# Mutating a minibinder against a putative Nocardia dehydrogenase

The target is a putative dehydrogenase from Nocardia, possibly just one domain of it.

Target sequence: MRAQPTALEWVDWDGCAVDSELAMVRRLGRRLGYVVVSPPEESRLGPVELVRVLDVDAVIVPSPGHLHALTVDLLMHLVDVESV

Starting minibinder, 94 residues: SRAELEKAYLRFEMTASTVLENKHAAGEPLGNLSEAERRIVFGPLESFGLKDEAERFYRALAEKLERLGPGISSAALQATIIEDMEAFKERIFN

In silico complex, binder last:
């Protein structure tokens, strides 16, 4: 059996609905077949750096607006980007 | 090829949605894209001869969202973007 791919969960941490958004992201990740990983506690790294450090196969966000346009462009050259 | 067009559409869909949501959250005019934003959003479809159609679609969507008012929720904005993107996708592929 092959190892399951991994996905970085990414949520704007200043949002009011962080717990709800993370639940939706985790559900999508499971539905798509990913093991969902979180940013390391108190990490200051952005999603591009985290993708590289964690060597994930995807990034999952609650909606595209949790990323910036230039960040999305860079990420899509490296991994799959999914939105709930 | 169809596979290449599907990849270009996905880049357009994701980048355009991101720009719209970023501008809405910042309270900026949705139709005013920088040169970098235009290249990122419309560039993927250019090699398929769809740049002008994508720009017209984006402008129409931005105008629709502006008419809904600056006070629409992020959820209402997202729902409208998703619905219109699906219609655009159907037009491009059918």
């Amino acid at each position: 059996m092959r190892a399951q791919p991994t996905a970085l969960e990414w949520v704007d941490w200043d949002g009011c609905a962080v717990d709800s958004e993370l639940a939706m992201v985790r559900r999508l990740g499971r539905r798509l077949g990913y093991v969902v990983v979180s940013p390391p506690e108190e990490s200051r790294l952005g999603p591009v750096e985290l993708v590289r450090v964690l060597d994930v196969d995807a990034v999952i966000v609650p909606s595209p607006g949790h990323l910036h346009a230039l960040t999305v462009d860079l990420l899509m050259h490296l991994v799959d980007v999914e939105s709930v | 090829s169809r596979a290449e067009l599907e990849k270009a559409y996905l880049r357009f869909e994701m980048t355009a949605s991101t720009v719209l949501e970023n501008k809405h959250a910042a309270g900026e005019p949705l139709g005013n894209l920088s040169e970098a934003e235009r290249r990122i959003v419309f560039g993927p479809l250019e090699s398929f001869g769809l740049k002008d159609e994508a720009e017209r679609f984006y402008r129409a969507l931005a105008e629709k969202l502006e008419r809904l008012g600056p006070g629409i929720s992020s959820a209402a904005l997202q729902a409208t973007i998703i619905e219109d993107m699906e219609a655009f996708k159907e037009r491009i592929f059918n």

The target's site combines helical residues (P64, G65, A69, L70, V72, D73, M76, H77), a strand (V81 to S83) and loop residues (P62, S63, L67, H68, V84). All structures and binding outcomes here are computed predictions, not measurements. Each round mutates the parent sequence, meaning the best design so far, and is judged against it.

## Round 1: R11F

R11, on binder helix 1, forms a salt bridge with target D73, lies against M76, and hydrogen-bonds to H77 and the M76 backbone. Owing to R11F, the predicted complex weakens greatly. No reliable pose emerges, but phenylalanine can supply neither the charge nor the hydrogen bonds, which probably explains the loss.

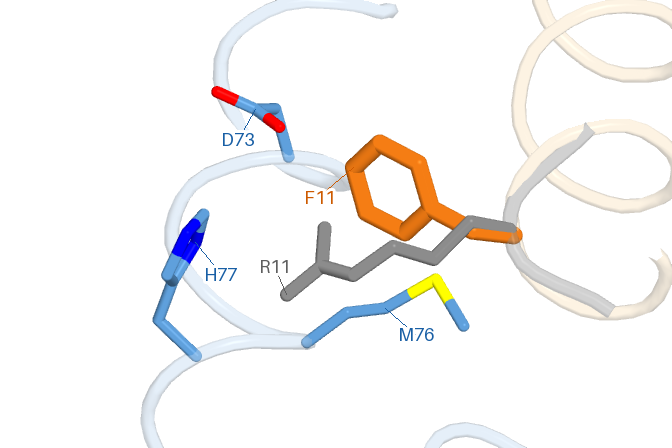
R11F overlaid on the parent pose near target D73, M76 and H77, with the old side chain gray, the new one orange and target residues blue. Only one of the repeated predictions is pictured each time, with dashes for its possible hydrogen bonds; some don't hold up in repeat predictions, and the text doesn't count them.

## Round 2: S17D

Binder S17 rests against target P64. Relative to the parent sequence, S17D seems to disfavor complex formation in the model. The binder's placement becomes uncertain; a carboxylate may be costly to shield from water beside a nonpolar proline ring.

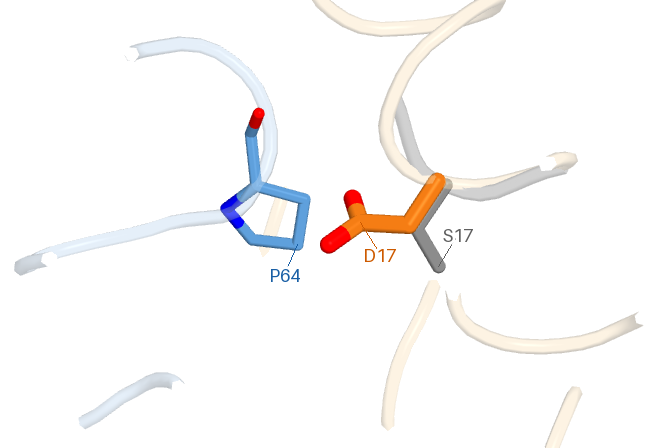
S17D overlaid on the parent pose beside target P64.

## Round 3: T18S/I40R

Binder T18 touches target P64, H68, A69 and V72 and hydrogen-bonds to the P64 backbone, while I40, on helix 2, meets L70 and D73. The likely effect of T18S/I40R is that predicted binding gets much weaker. There is no dependable pose. A long, charged arginine may fit poorly against L70, though this round cannot separate the mutations.

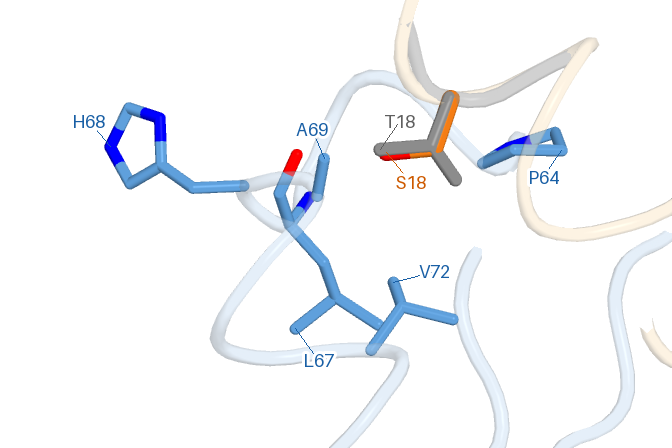
T18S overlaid on the parent pose among target P64, L67, H68, A69 and V72.

## Round 4: T18F/E21L

Binder T18 sits among target P64, H68, A69 and V72. Binder E21 covers P64 and G65, hydrogen-bonding to S63 and the G65 backbone. Consider T18F/E21L, which tends to worsen computed binding. The new contacts are unresolved, but position 18 may lack room for a ring.

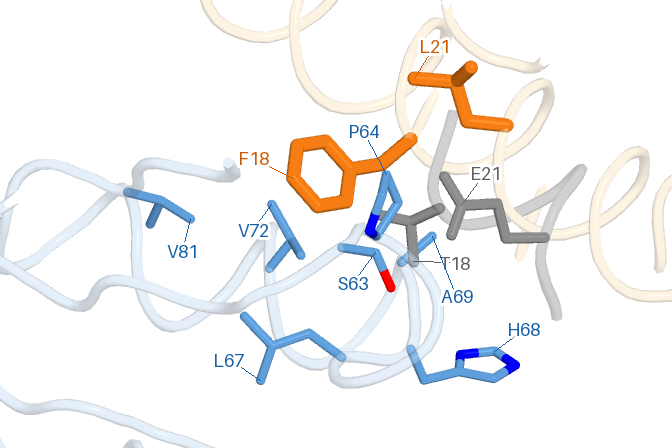
T18F/E21L with target S63, P64, L67, H68, A69, V72 and V81.

## Round 5: R11H/T15E

Binder R11 engages target D73, M76 and H77, whereas T15 only grazes V72. With R11H/T15E installed, the design is predicted to be a far inferior binder. It finds no convincing pose. Histidine is short and mostly neutral, and glutamate could repel D73, so either might contribute.

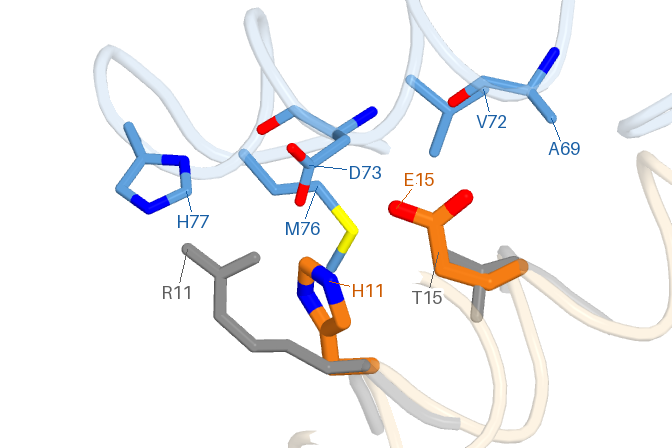
R11H/T15E overlaid on the parent pose near target A69, V72, D73, M76 and H77.

## Round 6: E21K

This mutation reverses the binder's charge facing target S63, P64 and G65. Note that E21K is expected to weaken the complex severely. Without a trustworthy pose, contacts cannot explain why, although this patch may tolerate a positive charge poorly. The starting design remains the parent.

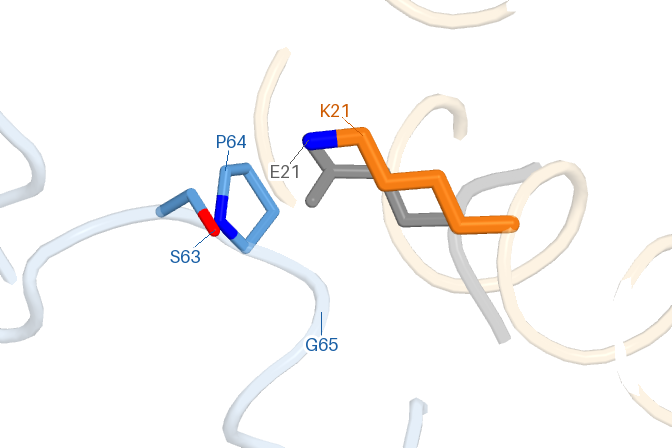
E21K beside target S63, P64 and G65.

## Round 7: I40V/I82R

Binder I40 leans on target L70 and D73, while I82, on helix 4, has no consistent partner on the target. Owing to I40V/I82R, the modelled complex strengthens, and both mutations carry forward. V40 keeps the same neighbors, and R82 hydrogen-bonds to the target's V84 backbone. Arginine's reach plausibly helps, but neither mutation is tested alone.

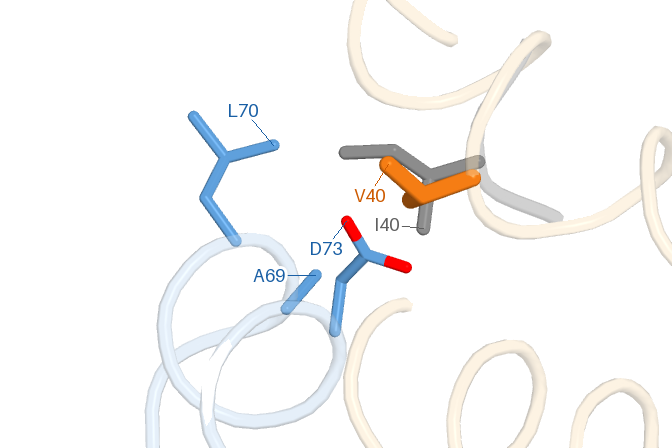
I40V with target A69, L70 and D73.

## Round 8: M14L/E21L

Binder M14 nestles among target P64, V72, M76 and V81, and E21 hydrogen-bonds to S63 and G65. Relative to the parent sequence, M14L/E21L seems to disfavor the predicted complex and is dropped. L14 retains methionine's partners, while L21 covers P64 and G65 without hydrogen bonds. From this pair alone, the cost could lie in either mutation.

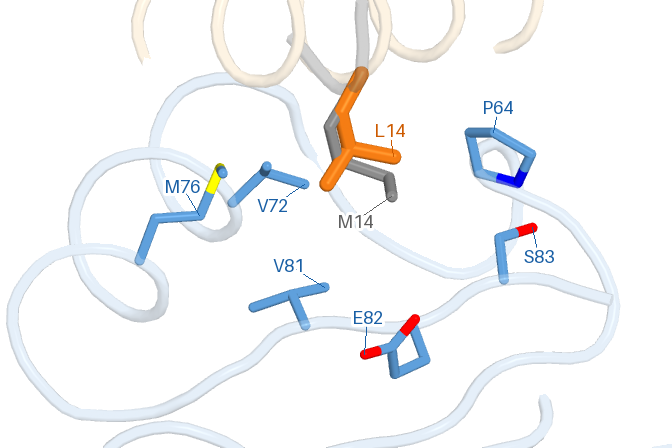
M14L among target P64, V72, M76 and V81 to S83.

## Round 9: R11A/T15I

Binder R11 still holds target D73, M76 and H77, with T15 just brushing V72. The likely effect of R11A/T15I is much weaker computed binding. No reliable arrangement results. Every variant lacking R11 fares badly, which points to the missing arginine, although T15I may contribute.

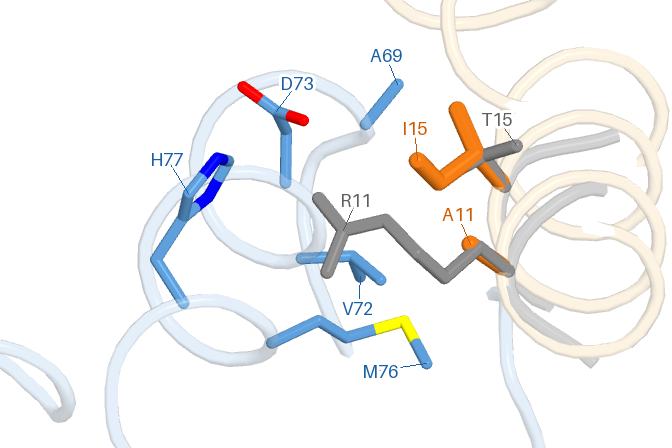
R11A/T15I near target A69, V72, D73, M76 and H77.

## Round 10: E21L

Binder E21, the hydrogen-bond partner of target S63 and G65, now changes alone. Consider E21L, which tends to improve predicted binding and joins the parent sequence. L21 lies over P64 and G65. Elsewhere, binder R11 gains packing against H77 and Q78 loses its hydrogen bond to S63. The patch apparently prefers nonpolar cover, suggesting that M14L caused the round 8 setback, and perhaps T18F that of round 4.

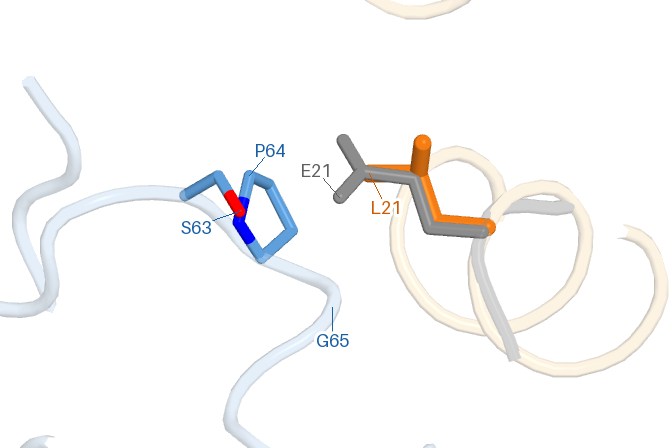
E21L beside target S63, P64 and G65.

## Round 11: L10A/V40A

Binder L10 scarcely reaches target M76, while V40 contacts L70 and D73. With L10A/V40A installed, the design is expected to be an inferior binder, so the parent stands. A10 remains marginal, A40 loses L70, and packing of binder R11 against H77 and Q78 against S63 disappears. Alanine may be too short at position 40, though its effect is not isolated.

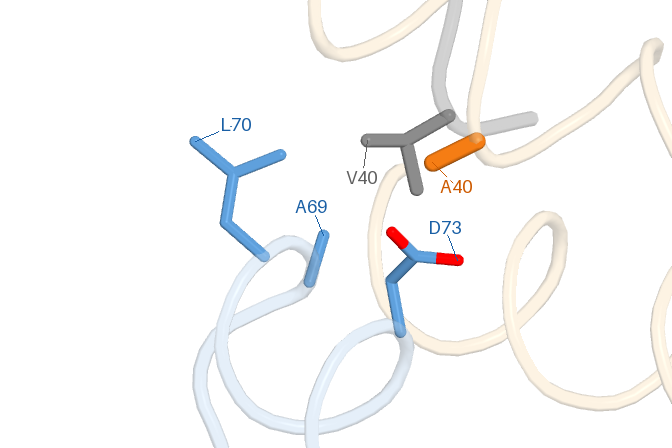
V40A with target A69, L70 and D73.

## Round 12: L10K/L21F

Binder L10 skims target M76, and L21 covers P64 and G65. Note that L10K/L21F is expected to strengthen the complex, making this the new parent. K10 forms a salt bridge with target E82, and F21 spreads across S63, P64 and G65. Binder N22 gains contact with H68 and R82 bonds to the S83 backbone, while M14 leaves P64 and V72 and R11 loses its H77 packing. Charge pairing, broader aromatic cover or both could explain the gain.

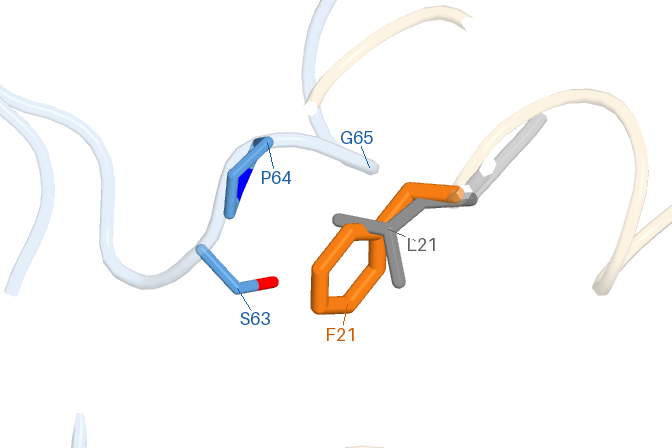
L21F beside target S63, P64 and G65.

## Round 13: N22F

Binder N22 hydrogen-bonds to the backbone of target L67 and A69 and touches H68. Owing to N22F, the computed complex weakens sharply. F22 contacts G65, L67 and H68, and binder V19 loses A69. Packing probably cannot compensate for depriving backbone groups of their polar partner.

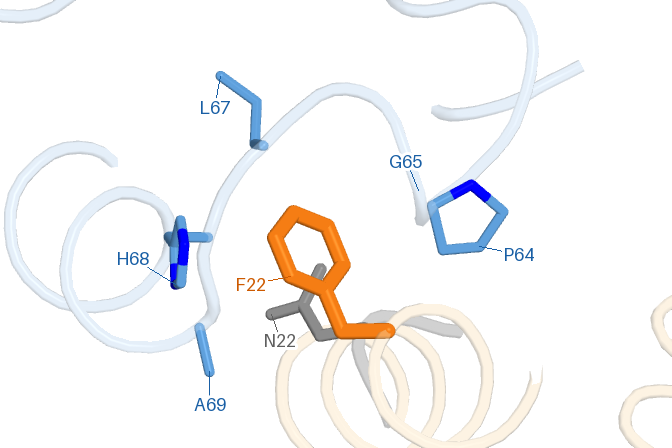
N22F among target P64, G65, L67, H68 and A69.

## Round 14: M14F/V19F

In the parent, binder M14 touches target M76 and S83, and V19 touches A69. Relative to that sequence, M14F/V19F seems to strongly disfavor complex formation in the model. F14 adds V61, P64, V72, V81 and E82, while F19 stays on A69. However, binder V40 loses L70 and R82 loses its S83 bond. The added bulk may shift the binder, with neither ring individually implicated.

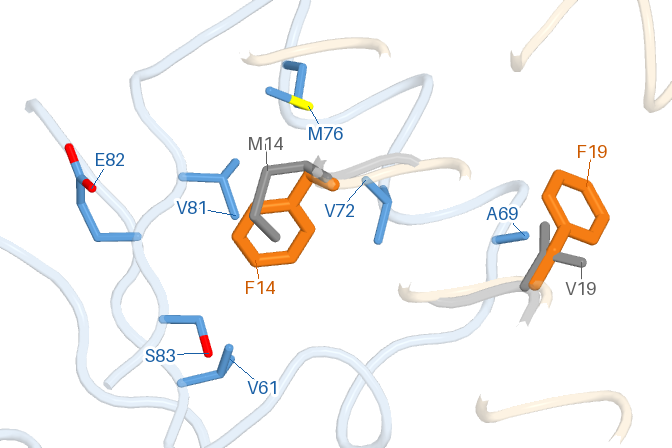
M14F/V19F with target V61, A69, V72, M76 and V81 to S83.

## Round 15: T18S

Binder T18 now sits against target H68, A69 and V72 without a hydrogen bond. The likely effect of T18S is that predicted binding gets stronger, and it is kept. S18 touches P64 and A69 and hydrogen-bonds to the L67 and A69 backbone. Binder T15, N22 and A36 gain contact with V72, G65 and L70 respectively, while V19 loses A69 and N22 gives up H68 and its A69 bond. Removing the methyl probably lets the hydroxyl approach the backbone. This also makes I40R the likelier problem in round 3, although that parent differed.

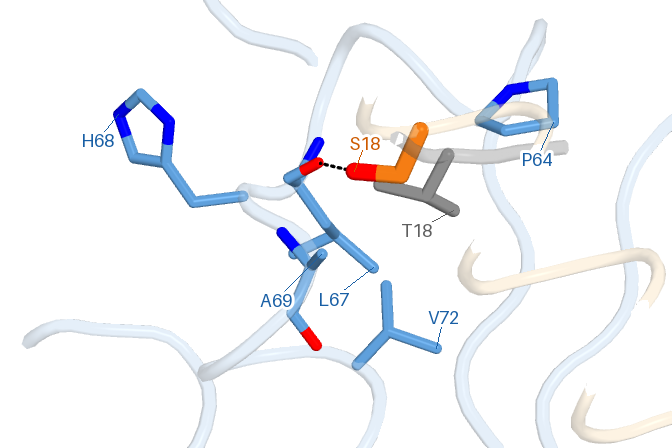
T18S among target P64, L67, H68, A69 and V72.

## Round 16: M14W

Binder M14 rests on target M76 and S83. Consider M14W, which tends to leave predicted binding about the same and is not adopted. W14 also reaches V61, P64, V72, V81 and E82, and binder N22 bonds to the G65 backbone, but K10 loses its salt bridge with E82. Gains and losses may cancel, and size at position 14 alone seems insufficient to explain round 14.

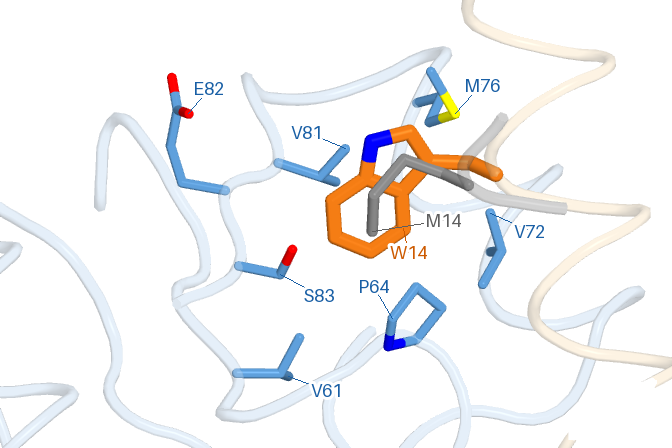
M14W among target V61, P64, V72, M76 and V81 to S83.

## The best design and what this target wants

The round 15 design, L10K/T18S/E21F/I40V/I82R, ranks best. Its interface is confidently modelled, and its predicted binding is far better than that of the starting design.

Final sequence: SRAELEKAYKRFEMTASSVLFNKHAAGEPLGNLSEAERRVVFGPLESFGLKDEAERFYRALAEKLERLGPGISSAALQATIREDMEAFKERIFN

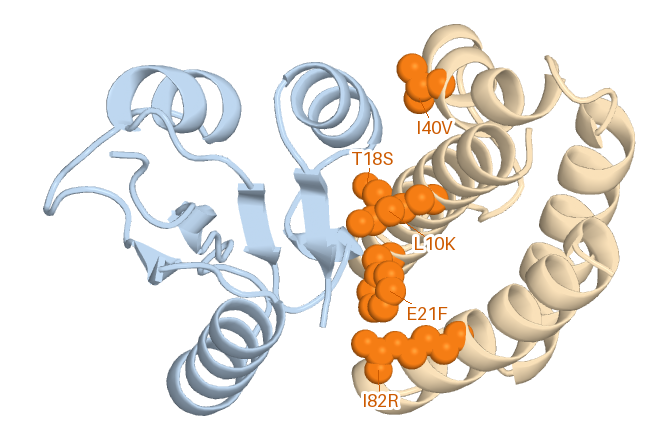
The final complex, with the target pale blue, the binder pale orange and side chains that differ from the start as orange spheres.

The predictions favor an interface carried by binder helix 1. Arginine at 11 engages target D73, M76 and H77, while serine at 18 and asparagine at 22 offer compact polar groups to the backbone around L67. Position 21 suits a hydrophobic side chain, leucine or phenylalanine, over P64 and G65. Position 14 accepts methionine or tryptophan against M76.

Around that core, the favored design places lysine at 10 by target E82, valine at 40 against L70, and arginine at 82 by the V84 backbone, though each is supported only as part of a pair.

The predictions argue against replacing R11 and against aspartate at 17, lysine at 21 or phenylalanine at 22. Less directly, they disfavor leucine at 14, phenylalanine at 18, phenylalanines at both 14 and 19, and alanine or arginine at 40. Extra packing appears worthwhile only where it leaves the key polar anchors in place.